A helical minibinder for orotate phosphoribosyltransferase

The starting design was a 63-residue binder of two helices, directed at a Bacteroidota protein listed as orotate phosphoribosyltransferase. All structures and binding outcomes described here were computed, not measured.

Target sequence: MEFSSDKVQVSKSPEELFALFDNLENMKLFMPASVERFEADENTFVFGLKGMPDVRLLVDEKTVPSMMKFKAASSKLDFTLACMIEAKEGGSQVYYDFAGKFNPMIKMMVERPLKKFIEELAEATGKL

Starting binder sequence: QKEEEDELEREAARIARRLLERAAESFHKFLKKAKKKGPKAALFGALFYFLSMLSTILQVMSQ

Structure prediction before any mutation:
């Protein structure tokens, strides 16, 4: 299962956008109040929303300032989420790539909602 | 046995669907509030809720 969001135009430079994701203080400042646990270092992110399982991610690939890619830290699941940033006149174009393997029954049920959520993520990015 | 494995998969799918529906309701409510706080809050809110839904699905699938 692989899909990408639409590209969105942002007035920030690729370096400014990348720094937004690469700065733990920004994440802490703007994370939802429902985040109860947040631990991160250069290569690992662990966080948990209230009443939900912890999310553990690894940095899969980082190409400054054009790409930040995370992968699931679980050997039982195979997914990646990448933020792709391209320089454009007036700022940047950004889109998100998701790739993941799910069994056919789970895929059938989650594919449509996941597509909607990645587009909402792109939409929010376009308002920066 | 294959029949038992198929039934376990259907049960896991039903659980994942229910969790996804609850997460989607919570996400829409949260995103409405986050948009009032500004675009950075909306972005990180969307990101954290998206990843949390994946984590919920992961928990169900890893049982």
């Amino acid at each position: 299962m692989e899909f990408s969001s639409d590209k969105v135009q942002v007035s920030k430079s690729p370096e400014e956008l990348f720094a937004l994701f690469d700065n733990l203080e920004n994440m802490k400042l703007f994370m939802p109040a429902s985040v109860e646990r947040f631990e991160a270092d250069e290569n690992t992110f662990v966080f948990g929303l209230k009443g939900m399982p912890d999310v553990r991610l690894l940095v899969d690939e980082k190409t400054v300032p054009s790409m930040m890619k995370f992968k699931a830290a679980s050997s039982k699941l195979d997914f990646t989420l990448a933020c792709m940033i391209e320089a454009k006149e007036g700022g940047s174009q950004v889109y998100y790539d998701f790739a993941g393997k799910f069994n056919p029954m789970i895929k059938m049920m989650v594919e449509r909602p996941l597509k909607k959520f990645i587009e909402e993520l792109a939409e929010a990015t376009g308002k920066l | 046995q294959k029949e038992e494995e198929d039934e376990l998969e259907r049960e896991a799918a039903r659980i994942a669907r229910r969790l996804l529906e609850r997460a989607a309701e919570s996400f829409h409510k949260f995103l409405k509030k986050a948009k009032k706080k500004g675009p950075k809050a909306a972005l990180f809110g969307a990101l954290f809720y998206f990843l949390s839904m994946l984590s919920t699905i992961l928990q169900v699938m890893s049982q």

The binder's second helix lay along a largely hydrophobic surface formed by the target's strands, helices and loops. Its F48 met target M31, P32, V35 and F47, its Y49 hydrogen-bonded to target S34, and its F50 and L54 reached target F98 and L114. The first helix ran beside the target's helical stretch from M105 to E120. Each mutant of the binder was compared with the parent sequence, meaning the best design at that point.

The mutant carrying F27->Y and M53->D was disfavored by the calculation. In the first helix, Y27 formed a hydrogen bond to target E120 but gave up the contact with target F117. In the second, M53 had also rested on that ring, whereas D53 found no steady partner. The new polar bond probably could not repay the loss of hydrophobic cover.

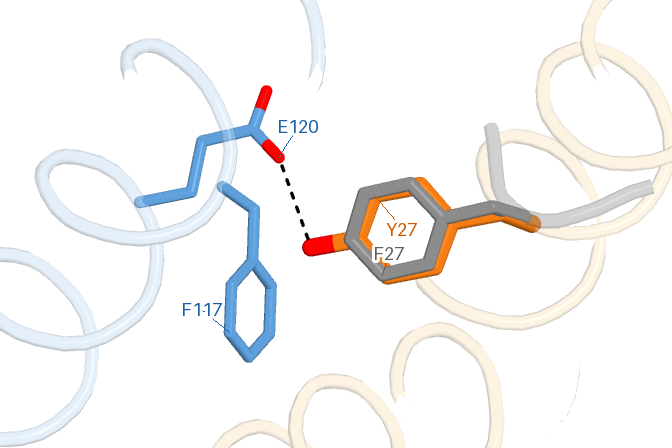
The F27->Y change beside target F117 and E120, with the old side chain in gray, the new one in orange and target residues in blue. Throughout, dashed lines are the polar contacts of just the one model drawn; some don't hold up in repeat predictions, and the text doesn't count them.

With R10->L and L31->K, both in the first helix, the binder was more likely to bind, by the model. L10 only grazed target M105, on which the arginine had rested. K31, however, turned a marginal contact with target E120 into a salt bridge. Charge pairing was the more plausible source of the gain, though the changes were not tested apart. This mutant became the parent sequence.

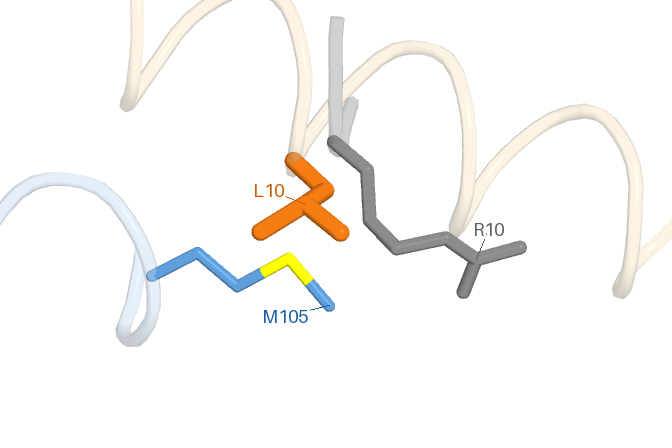
The R10->L change beside target M105.

The calculation strongly disfavored R17->G, K40->A, A42->D and L58->K together. G17 lost target M109, A40 lost target L20, and D42 merely brushed the surface. K58 hydrogen-bonded to the backbone of target K76 but left the rings of target F79 and F102. Reduced packing, along with glycine's tendency to loosen a helix, could account for the result.

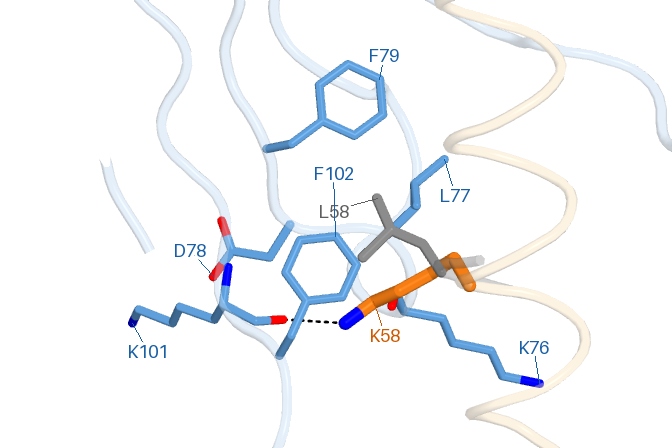
The L58->K change near target K76, L77, F79 and F102.

Pairing A24->E with L51->A made the binder less likely to bind, by the model. E24 gained a salt bridge to target K116. In the middle of the second helix, however, L51 had reached target F47, L57 and F79, and alanine kept only F47. The binder also shifted, perhaps because this hydrophobic site was underfilled.

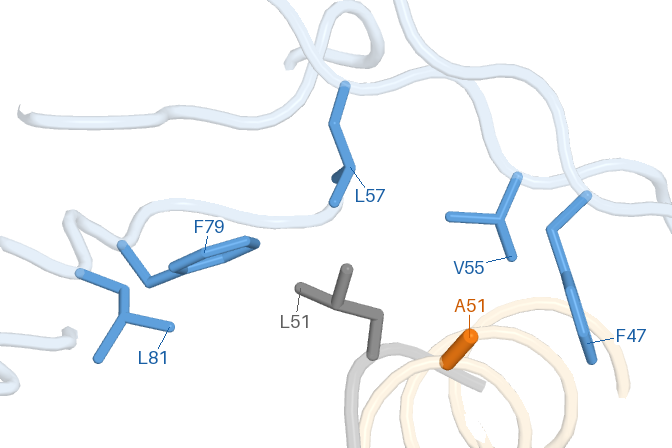
The L51->A change among target F47, L57 and F79.

A mutant with Q1->H, K2->L, L54->I and S55->T was favored by the calculation and became the parent sequence. Neither amino-terminal position held the target, before or after. I54 retained target F79, F98 and L114, while T55 stayed on target V55 but lost the serine's hydrogen bond to the backbone of target D54. New contacts nearby, including binder Q59 with target L77, hinted at a closer fit without clearly explaining the gain.

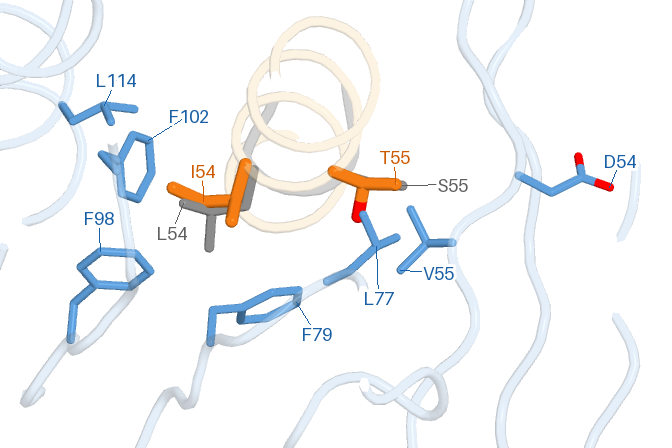
The L54->I and S55->T changes near target D54, V55, F79, F98 and L114.

S26->Q with I57->V left the binder about as likely to bind, by the model, and the parent sequence was kept. Position 26 had no steady partner in either form. The smaller V57 lost target L114 but retained target F102 and V110, so the extra carbon of isoleucine seemed to matter little.

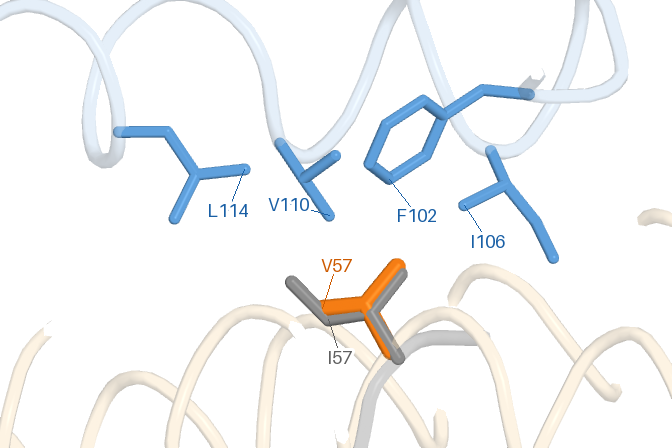
The I57->V change near target F102, V110 and L114.

The combination of A23->Y, A42->L, F48->L and M61->R was neither favored nor disfavored by the calculation, and was not adopted. Y23 remained on target M52, and L42 made firmer contact with target A124. L48 held most of the phenylalanine's site but lost target P32, while R61 withdrew from target F102 and N103. Gains and losses may have cancelled.

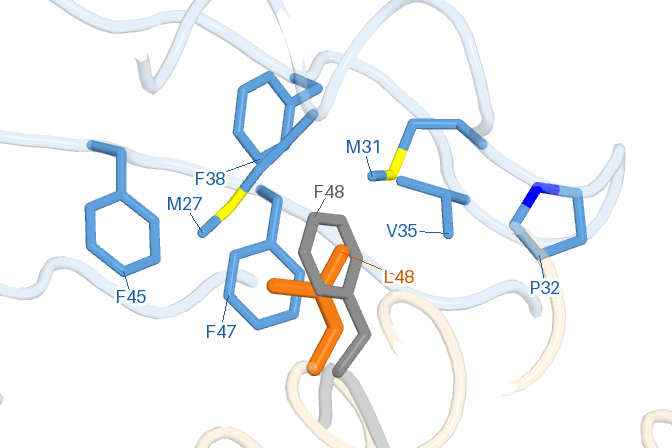
The F48->L change among target M31, P32, V35, F38 and F47.

The mutant bearing F44->R, Y49->R, I54->E and M61->F was far less likely to bind, by the model, which could not place it reliably on the target. In the parent sequence, F44 had lain against target M27 and F30, Y49 against target P32 and L49, and I54 against target F79 and F98. Charges at these hydrophobic sites would be costly to strip of water, a likelier explanation than the nonpolar change at 61.

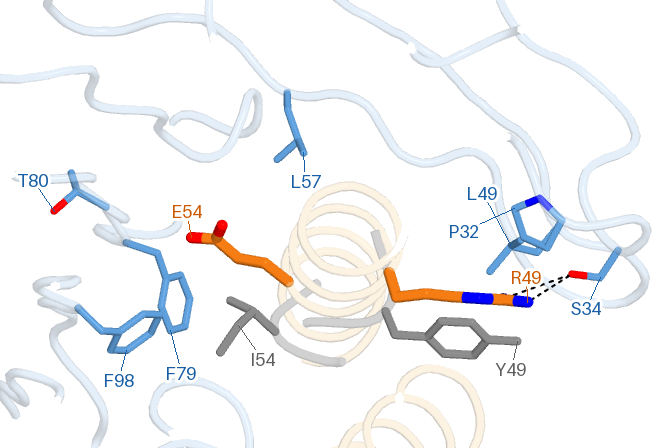
The I54->E and Y49->R changes near target P32, S34, L49, F79 and F98.

Introducing F48->M and Y49->M gave a mutant strongly disfavored by the calculation. M48 kept target M31, V35 and F47 but lost P32 and F38. M49 retained only target L49, giving up the tyrosine's contacts with target P32 and F117 and its hydrogen bond to target S34. Methionine could supply neither the flat ring nor the hydroxyl that this site appeared to use.

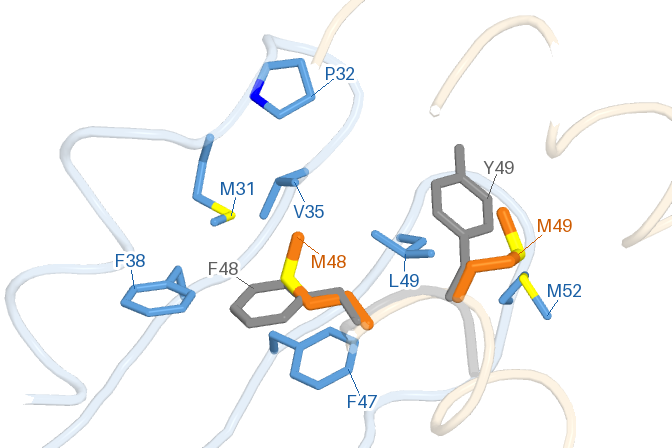
The F48->M and Y49->M changes near target M31, P32, F38, F47 and L49.

The changes A24->E, F50->L, S52->A and L58->V made the binder more likely to bind, by the model, and all entered the parent sequence. This time E24 lay against target F117 without a salt bridge. L50 kept target L81, F117 and I118 but released F3 and F98, and V58 kept target L77 and F102 but released F79. A52 lay against target F47 and L49, where a methyl group may have suited better than a hydroxyl. Smaller side chains might have let the helix settle, but no single change could be credited.

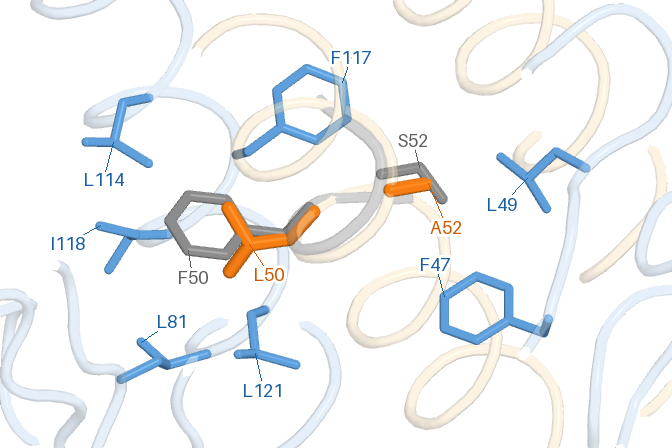
The F50->L and S52->A changes near target F47, L49, L81, F117 and I118.

R17->M, L43->A, F48->I and I57->V were, as a set, heavily disfavored by the calculation. M17 and V57 kept their partners, target M109 and V110. A43, early in the second helix, no longer reached target F21 or T125, and I48 held only target M31 and F47 from the ring's broad site. These two losses of packing were the likeliest causes.

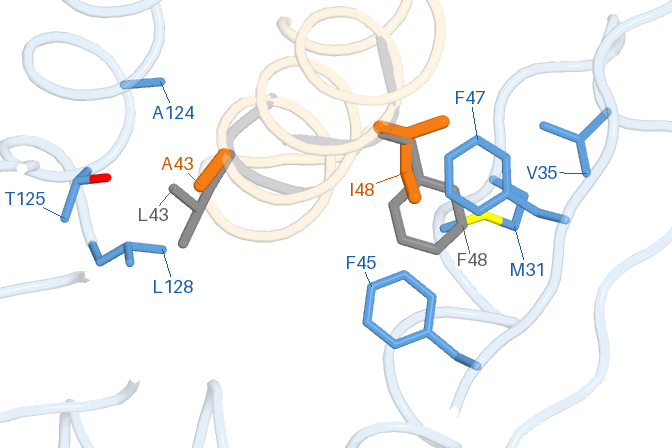
The F48->I and L43->A changes near target M31, V35, F47, A124, T125 and L128.

The calculation favored F48->M combined with T56->N, and this mutant became the parent sequence. M48 lost target M27 and P32 but still spanned target M31, V35, F38 and F47. N56 kept the threonine's contacts with target M52 and P53 and added a hydrogen bond to the backbone of P53. Since methionine at 48 was acceptable here, the earlier double-methionine result probably owed more to losing Y49.

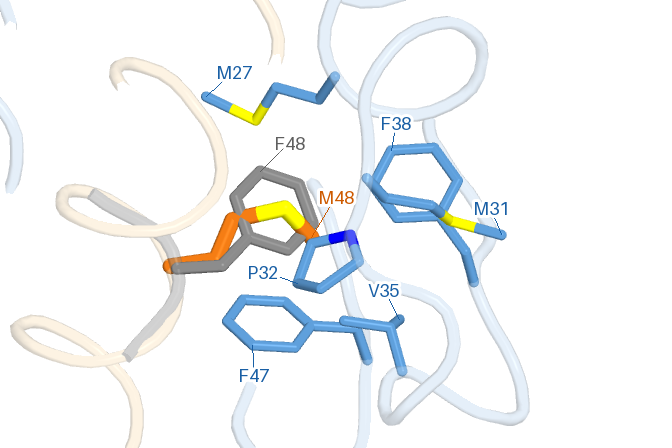
The F48->M change among target M27, M31, P32, V35, F38 and F47.

With A42->V, M48->I, M53->I and N56->A, the binder was much less likely to bind, by the model. V42 gained contact with target A124, but I48 lost target V35, F38 and F47, and I53 moved from target F117 toward V110 and P113. A56 could not form the hydrogen bond to target P53. The whole binder shifted, possibly because side chains branching close to the backbone fitted poorly at 48 and 53.

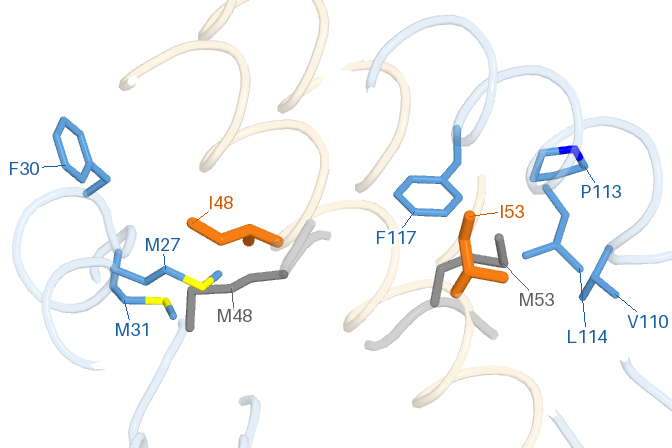
The M48->I and M53->I changes near target F30, M31, V110, P113, L114 and F117.

The mutant combining A23->E, F27->L, L50->A and L51->I was strongly disfavored by the calculation, and no dependable binding arrangement emerged. L50 had filled a site lined by target L81, L114, F117, I118 and L121, which alanine would leave largely empty. The other changes put a charge where A23 had met target M52, removed a ring from target F117, and reshaped the side chain facing target F45 and L57. Any of them could have contributed.

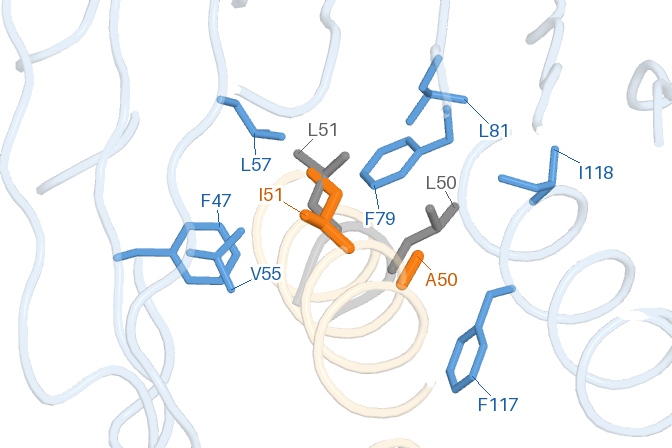
The L51->I and L50->A changes near target F47, L57, L81, F117 and I118.

L47->N with Q59->E left the binder far less likely to bind, by the model, again with its placement uncertain. L47 had sat among target F21, F70 and L121, side chains that offer an amide no good hydrogen-bonding partner. That mismatch seemed the larger problem, although E59 also introduced a charge where glutamine had touched target L77.

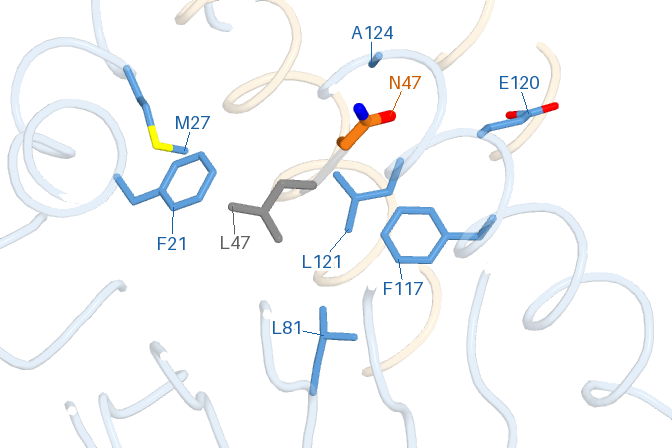
The L47->N change near target F21, M27, L81 and L121.

A mutant with A23->L, E25->R, M48->I and N56->S was disfavored by the calculation. L23 stayed on target M52, and position 25 remained clear of the target. I48 exchanged target V35 and F38 for F45 and L49, while the shorter S56 lost the hydrogen bond to target P53. Every mutant with isoleucine at 48 had lost target V35 and F38, suggesting inadequate reach.

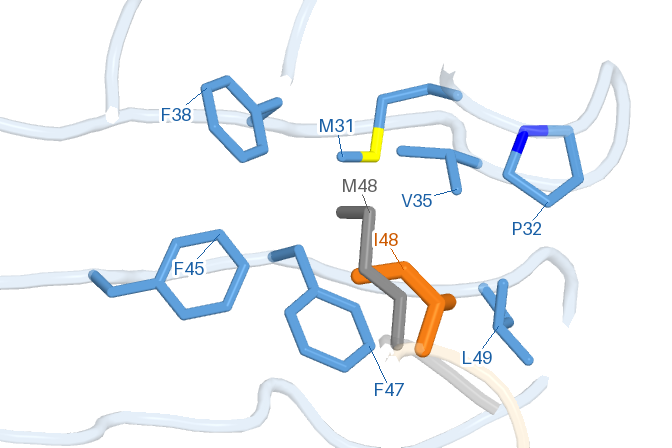
The M48->I change among target M31, V35, F38, F45, F47 and L49.

The pair R17->Q and L51->A made the binder much less likely to bind, by the model. Position 17 only brushed target M109 in either form. A51 lost the leucine's contacts with target F45 and L57 and touched only F47. With the earlier alanine mutant, this pointed to a need for a larger hydrophobic side chain against these strands.

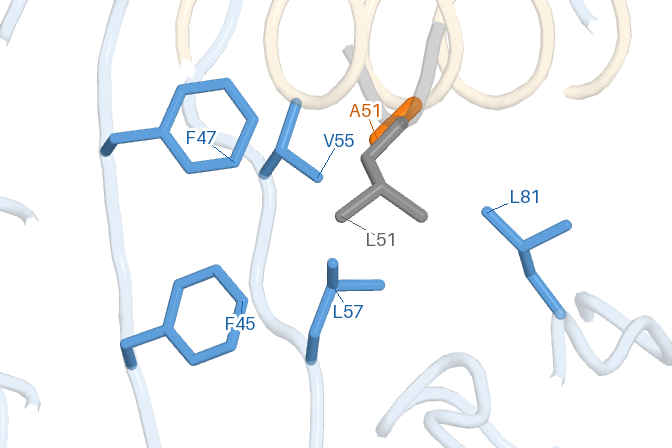
The L51->A change near target F45, F47 and L57.

The calculation strongly disfavored A16->Y, K31->Y, A46->I and Y49->I, and produced no trustworthy complex. The changes removed the salt bridge to target E120 and the hydroxyl that bonded to target S34. They also added bulk where alanines had lain against target M109 and L121. Crowding and lost polar bonds were both plausible causes and could not be separated.

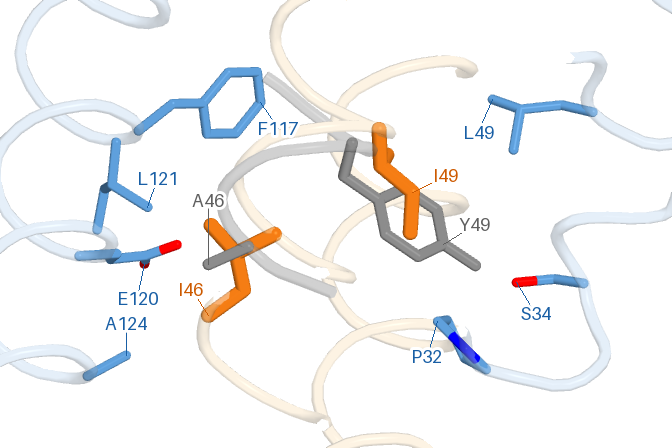
The Y49->I and A46->I changes near target P32, S34, L49, F117 and L121.

The mutant with L20->S, K40->V, L43->N and M48->F was less likely to bind, by the model. S20 lost most of its hold on target P113. V40 added target L128, N43 formed hydrogen bonds to target T125, and F48 regained target P32. These additions made the outcome hard to explain from contacts, although burying a polar amide beside target F21 and L128 may have cost more than its bonds returned.

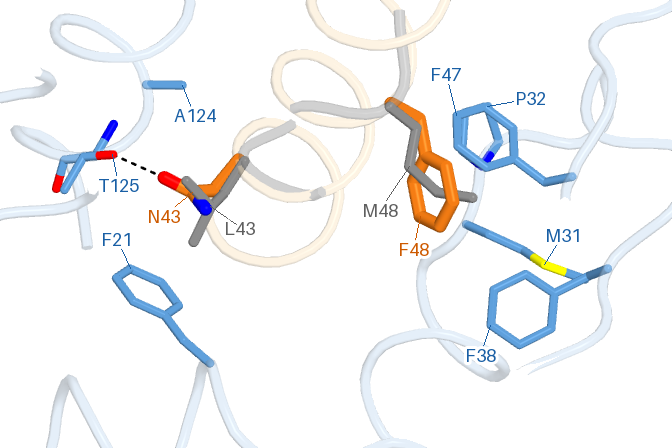
The M48->F and L43->N changes near target F21, M31, P32, F38, F47 and T125.

The best design overall was therefore the mutant that introduced F48->M with T56->N. It also carried Q1->H, K2->L, R10->L, A24->E, L31->K, F50->L, S52->A, L54->I, S55->T and L58->V. It was far more likely to bind than the starting design, by the model, and its interface was predicted with confidence.

Final binder sequence: HLEEEDELELEAARIARRLLERAEESFHKFKKKAKKKGPKAALFGALMYLLAMITNIVQVMSQ

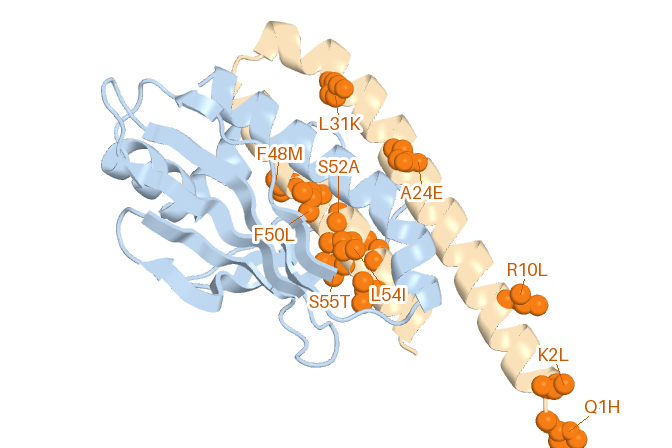
The final complex, with the target in pale blue, the binder in pale orange and side chains that differ from the start as orange spheres.

For this target, the predictions favored a hydrophobic second helix, with binder positions 43, 44, 47, 48, 50, 51, 53 and 54 carrying the interface. Leucine suited 43, 47, 50 and 51, phenylalanine 44, methionine 53 and isoleucine 54. Position 48 accepted methionine, phenylalanine or leucine, each able to reach target V35 and F38. Small side chains sufficed at 46 and 52, and valine at 57 and 58. In the first helix, F27 covered target F117.

Around this core, the favored designs placed polar groups where they had specific partners: binder K31 with target E120, Y49 with target S34, and N56 with the backbone of target P53. Because changes came in groups, these assignments remained inferences. The predictions argued against charged or polar residues in the hydrophobic core, alanine at 43, 50 or 51, isoleucine at 48, and replacing Y49. Designs that gained a polar bond while giving up hydrophobic packing were generally disfavored.